# Side-chain changes in a minibinder for a GIY-YIG domain-containing protein

The target is a GIY-YIG domain-containing protein.

Target sequence: MHYVYLIKSIHFPEIFYVGYTTNLEQRLKTHNKGGSTFTQEFRPWEPVVILCFADEKKAKEFEGYLKTQSGRAFAKKRFW

Starting binder: QLLKVETPDVKNVKISAEDENPDKVIAEVEVLGVPIKFVIINELKGKPKFTLKSIKDLLKALFEAIAKVFKSQ

In silico complex, binder last:
Amino acid sequence: MHYVYLIKSIHFPEIFYVGYTTNLEQRLKTHNKGGSTFTQEFRPWEPVVILCFADEKKAKEFEGYLKTQSGRAFAKKRFW
Amino acid sequence: QLLKVETPDVKNVKISAEDENPDKVIAEVEVLGVPIKFVIINELKGKPKFTLKSIKDLLKALFEAIAKVFKSQ
């Protein structure tokens, strides 16, 4: 299963992160333990949207869109 | 209880929203033949709670965005 996820910083509510993983539970746990430079700075995170795709290509296509300026604006308008 | 948001591009929609104002919406859908499952969470401070109308509007916008992305590829 291929997951695209949107997480929001609990302490910095205007800060959100879009990611892709095949192991959602482990990846979210890693972000909250400081697994990357950006996500470490704004932890803890809470999930806002999780999309589960059966198809890797389609998951990566939508992840790519959400990381564009247009996709981030869409996400902020709809999930904020 | 569920609102229908199906279009020619968006089919087989199943939405699991228990109350008029749920904190969490689970949806299963087929967009251009691609099965997708969504979990949308509204536990954020300062956000209005979901209503049936806001869930419908959100899901419609989300499904349309996904369909547009799939068509552009």

All structures and binding effects here come from computation, not from experiment.

## Step 1

Problem: What happens when the starting binder takes Pro35→Leu in its third strand?

Solution: The variant ranks far lower, so the starting design remains the reference, the design to beat. Pro35 only grazes target Cys52, Phe53 and Ala54, and the leucine version cannot be placed reliably. Proline's rigid ring may help shape the strand.

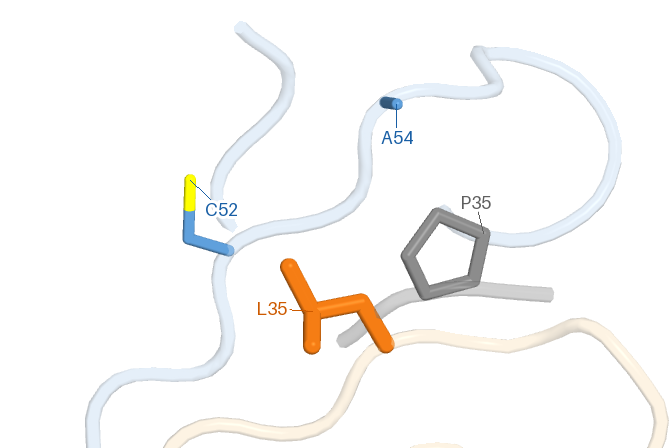
Pro35→Leu is laid onto the earlier pose near target Cys52 and Ala54, with the old side chain gray, the new one orange and target residues blue. In every panel, a dashed line is a polar contact in that particular model; the discussion ignores those that don't recur across predictions.

## Step 2

Problem: How does Phe38→Ile, further along that strand, affect the binder?

Solution: It is predicted to bind far more tightly, and this variant becomes the reference. Both side chains rest on target Leu51, but with isoleucine, binder Leu62 also reaches Leu51 and binder Ala61 meets target Phe74. The smaller, strand-favoring residue may let the binder's helix settle closer, even though binder Lys49 now lies near the like-charged target Lys8.

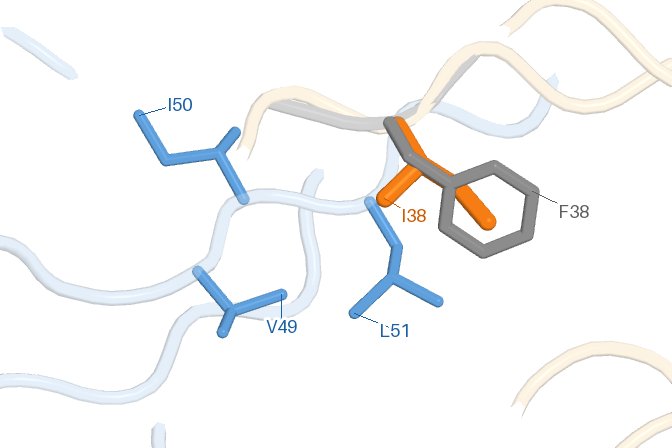
Phe38→Ile is shown with target Val49, Ile50 and Leu51.

## Step 3

Problem: Where does the binder rank with the loop change Phe50→Lys?

Solution: It ranks higher, and the change is kept. Phenylalanine brushes target Arg78 and Phe79, and lysine adds only a light touch on Trp80. Nearby, binder Leu44 gains packing against target Glu46 and Val48, binder Lys45 forms a backbone hydrogen bond to target Lys8, and binder Lys49 no longer crowds that lysine. The benefit may come from this resettled loop.

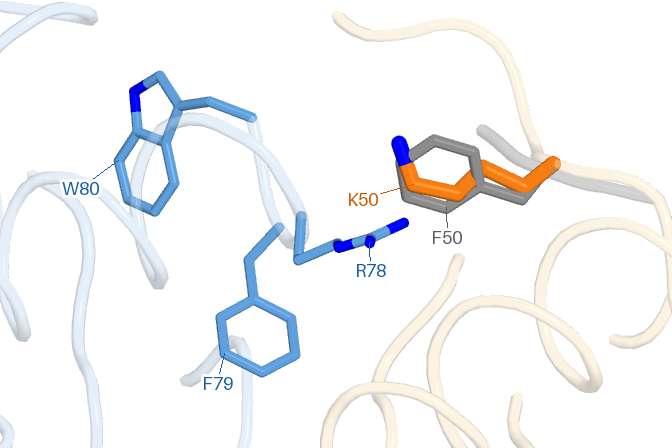
Phe50→Lys appears beside target Arg78, Phe79 and Trp80.

## Step 4

Problem: What follows from combining Lys47→Leu in the binder's loop, Leu58→Phe in its helix and Gln73→Leu at its end?

Solution: Together they are predicted to impair binding and are dropped. Position 47 keeps target Lys8 but loses its packing on Trp80 and its hydrogen bond to that residue's backbone. Phe58 adds target Val49 to Arg78 and Phe79, while position 73 stays against target Glu61. Losing Trp80 may matter, but no change is tested alone.

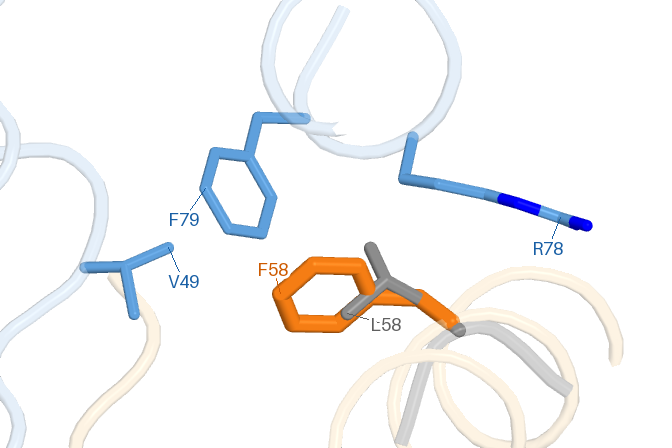
Leu58→Phe is shown with target Val49, Arg78 and Phe79.

## Step 5

Problem: What does Thr7→Asn do in a loop near the binder's beginning?

Solution: The rank is about the same, and the reference stands. Neither small polar residue has a lasting contact with the target.

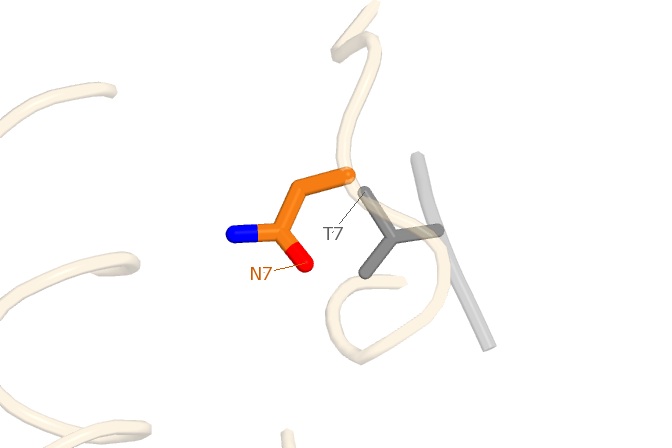
Thr7→Asn is shown with no target residue close enough to draw.

## Step 6

Problem: How does the binder fare with Asp23→Gln in a loop plus Ala61→Ser and Ile66→Leu in the helix?

Solution: Predicted binding is essentially unchanged, and none is kept. Position 23 stays clear of the interface. Ser61 retains target Phe74 and Arg78 and adds a hydrogen bond to the arginine, while Leu66 reaches target Leu51 and Phe53 as well as Phe62. Extra contacts need not raise the rank.

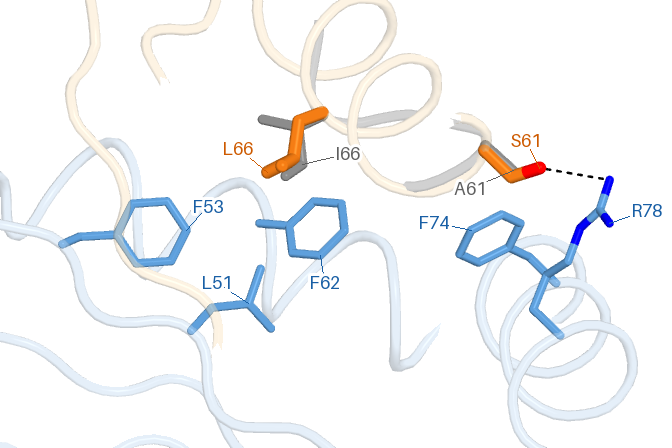
Ile66→Leu and Ala61→Ser appear with target Leu51, Phe53, Phe62, Phe74 and Arg78.

## Step 7

Problem: What is the effect of Ile36→Arg and Ile41→Ala in the binder's third strand, with Leu62→Asp in its helix?

Solution: This variant ranks far lower and is set aside. In the reference, Ile36 lies on target Phe53, Ile41 on Pro47 and Val48, and Leu62 among Leu51, Phe62, Phe74 and Phe79. The variant has no trustworthy pose. Burying charges against nonpolar surfaces while trimming a packing side chain is probably costly, though the blame cannot be divided.

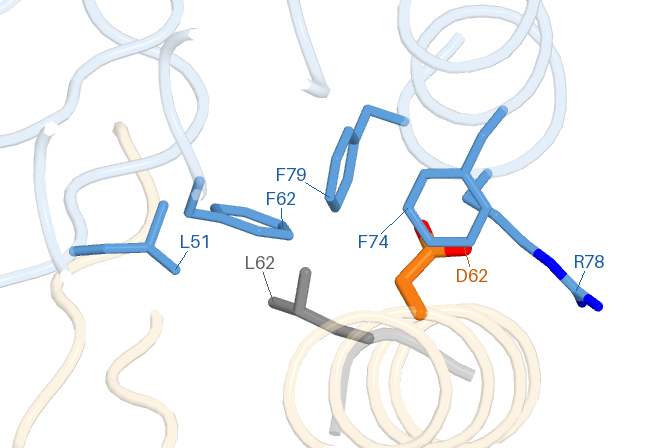
Leu62→Asp is laid onto the earlier pose among target Leu51, Phe62, Phe74, Arg78 and Phe79.

## Step 8

Problem: How do the binder's loop changes Lys45→Leu and Lys50→Glu combine with Leu62→Phe in the helix?

Solution: The design is predicted to bind more weakly, so the reference holds. Position 45 keeps its backbone hydrogen bond to target Lys8 but trades Ile10 and Glu46 for Phe79. Glu50 loses lysine's light contacts, and binder Leu44 leaves target Val48. Phe62 adds target Val49 to leucine's partners. A disturbed loop or a crowded helix face could be responsible.

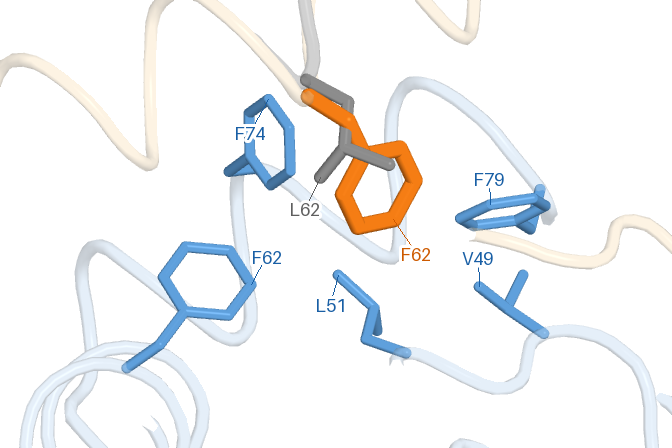
Leu62→Phe is shown among target Val49, Leu51, Phe62, Phe74 and Phe79.

## Step 9

Problem: What comes of Ser54→Glu in the binder's helix?

Solution: The variant ranks about level with the reference, and serine stays. Neither residue steadily touches the target, so the added charge has no evident partner there.

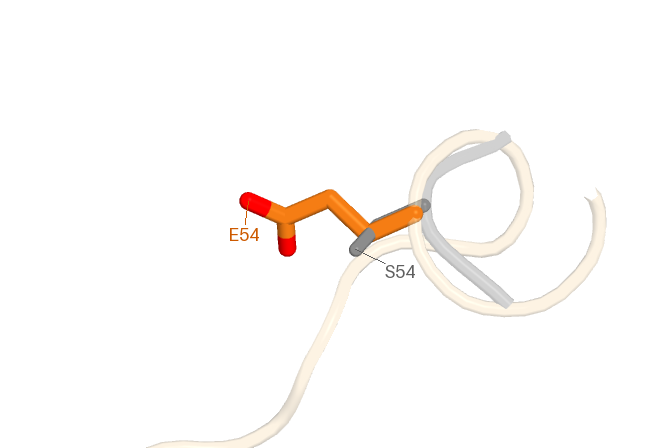
Ser54→Glu appears with no target residue near enough to draw.

## Step 10

Problem: Where does the binder land with Glu43→Gln in a loop and Lys60→Ile and Ile66→Leu in the helix?

Solution: Its rank hardly moves, and the reference is unchanged. Position 43 skims target Glu46 either way, and position 60 makes no stable contact. Leu66 again adds target Leu51 and Phe53, and binder Lys50 hydrogen-bonds to the backbone of target Arg78, without a net gain.

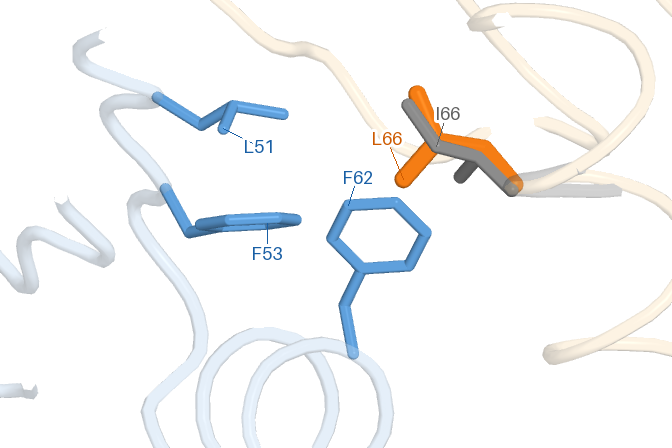
Ile66→Leu is shown with target Leu51, Phe53 and Phe62.

## Step 11

Problem: What if Val13→Leu in a binder loop accompanies Ala61→Pro and Ile66→Leu in the helix?

Solution: The set is predicted to impair binding and is dropped. Position 13 remains off the interface, Leu66 repeats its added contacts, and Pro61 keeps target Arg78 but loses Phe74. Binder Ile40 also leaves target Val49, and binder Lys45 loses its bond to target Lys8. Since Leu66 appears in two neutral combinations, helix-distorting proline is the likeliest cause, though it is not isolated.

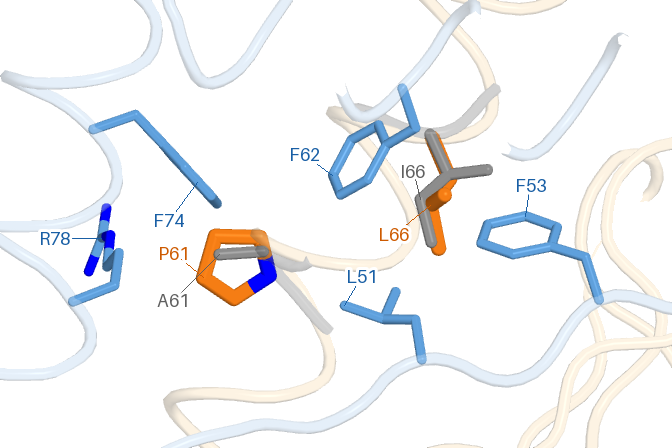
Ile66→Leu and Ala61→Pro appear with target Leu51, Phe53, Phe62, Phe74 and Arg78.

## Step 12

Problem: How does the binder respond to Lys45→Tyr in its loop?

Solution: Predicted binding stays about the same, and lysine is retained. Tyrosine preserves the packing on target Ile10 and the backbone hydrogen bond to Glu46. It gives up the bond to target Lys8 and the packing on Glu46, apparently at little net cost.

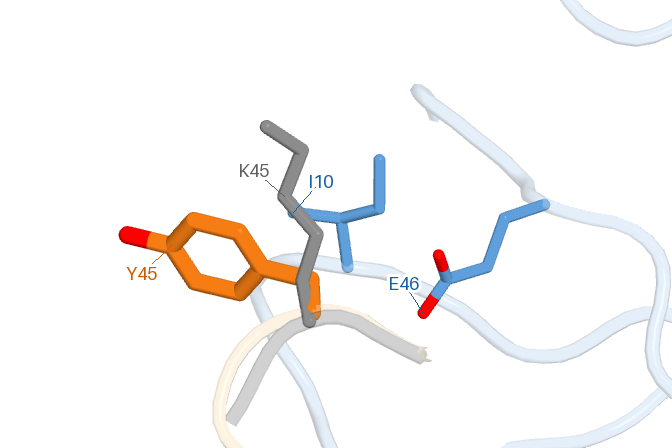
Lys45→Tyr is shown beside target Ile10 and Glu46.

## Step 13

Problem: What does Ile66→Trp do in the binder's helix?

Solution: The variant is predicted to bind far more weakly, so isoleucine stays. Tryptophan keeps target Phe62 and adds Leu51, but binder Leu62 loses Leu51, and binder Val69 loses target Glu61 and Phe62. Where isoleucine and leucine seem to fit, the bulky double ring probably wedges the helix away.

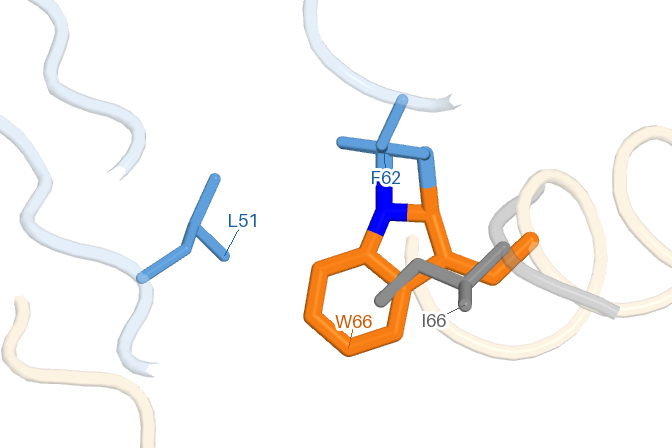
Ile66→Trp appears with target Leu51 and Phe62.

## Step 14

Problem: How does Lys37→Leu, in the binder's third strand, compare with the reference?

Solution: It ranks about equal and is not kept. Both residues share a backbone-to-backbone hydrogen bond with target Cys52, which needs no particular side chain. Binder Ile36 gains target Leu51 without apparent benefit.

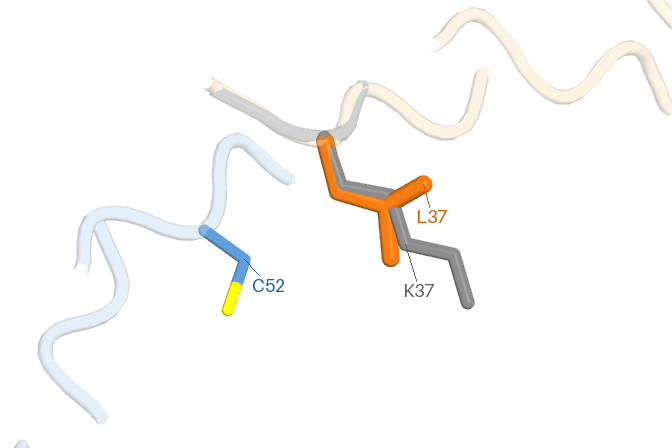
Lys37→Leu is shown next to target Cys52.

## Step 15

Problem: What results from Lys37→Tyr and Ile41→Phe in that strand, with Lys47→Ile in the following loop?

Solution: The trio is predicted to improve binding, and the variant becomes the reference. Tyr37 now lies against target Cys52, and Phe41 adds target Ile50 to Pro47 and Val48, both keeping their backbone hydrogen bonds. Ile47 holds target Lys8 and Trp80, while binder Lys50 takes over the hydrogen bond to Trp80's backbone. The rings may cover the target's strand more fully, but the credit belongs to the set.

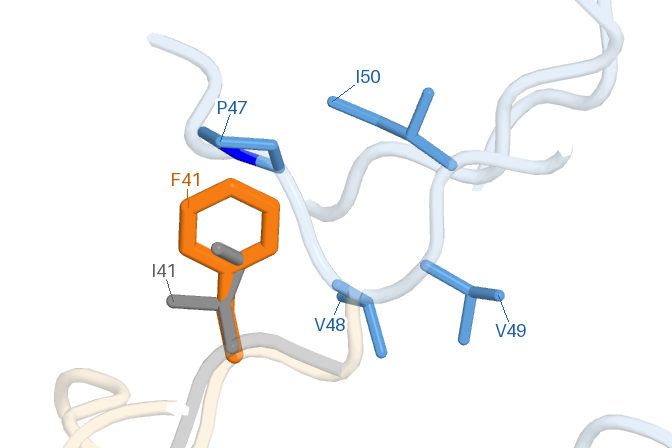
Ile41→Phe appears with target Pro47, Val48, Val49 and Ile50.

## Step 16

Problem: How does the binder fare with Lys45→Ala in the loop and Leu58→Phe and Ala61→Val in the helix?

Solution: It ranks far lower, and the reference stands. Ala45 loses target Lys8, Ile10 and Glu46, and only brushes Val48, Arg78, Phe79 and Trp80. Binder Ile47 loses its packing, and binder Lys50 its hydrogen bond. Phe58 keeps target Phe79 but loses Arg78, while Val61 retains alanine's partners. The loop appears dislodged, though any of the changes could contribute.

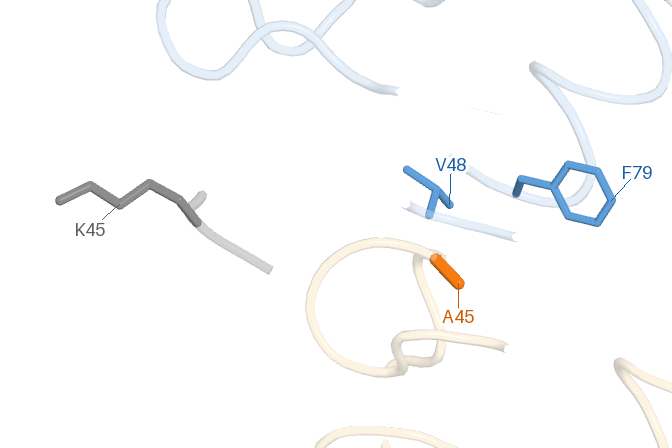
Lys45→Ala is shown near target Val48 and Phe79, with the old binder laid onto the new pose.

## The resulting design

The best design carries Lys37→Tyr, Phe38→Ile, Ile41→Phe, Lys47→Ile and Phe50→Lys. It ranks far higher than the start, and its interface is predicted with confidence.

Final binder: QLLKVETPDVKNVKISAEDENPDKVIAEVEVLGVPIYIVIFNELKGIPKKTLKSIKDLLKALFEAIAKVFKSQ

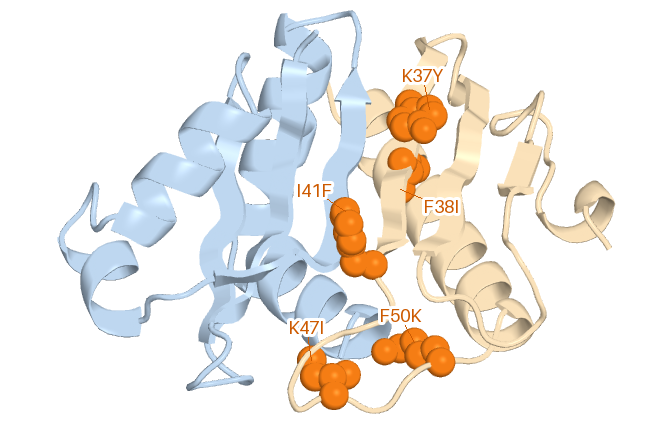
The whole final complex shows the target in pale blue and the binder in pale orange, with side chains that differ from the start as orange spheres.

## What this target wants

The predictions favor a binder strand whose backbone pairs at positions 37, 39 and 41 with target Cys52, Ile50 and Val48. Nonpolar side chains at binder positions 36, 38 and 40 cover target Phe53, Leu51 and Val49. Isoleucine is strongly preferred to phenylalanine at 38, as is proline to leucine at 35. Aromatics at 37 and 41 do well together with Ile47.

On the binder's helix, the models favor aliphatic Leu58, Leu62, Ile66 and Val69, with small Ala61 and Ala65, against the patch around target Phe62, Phe74 and Phe79. In the loop, they favor binder Leu44 on target Glu46 and Val48, a long side chain at 45 reaching target Ile10, and Ile47 and Lys50 engaging target Trp80.

The predictions argue against tryptophan at binder position 66. With less certainty, because these changes come in groups, they also discourage charges at 36 and 62, proline at 61, phenylalanine at 58, and anything that loosens the loop's hold on the target.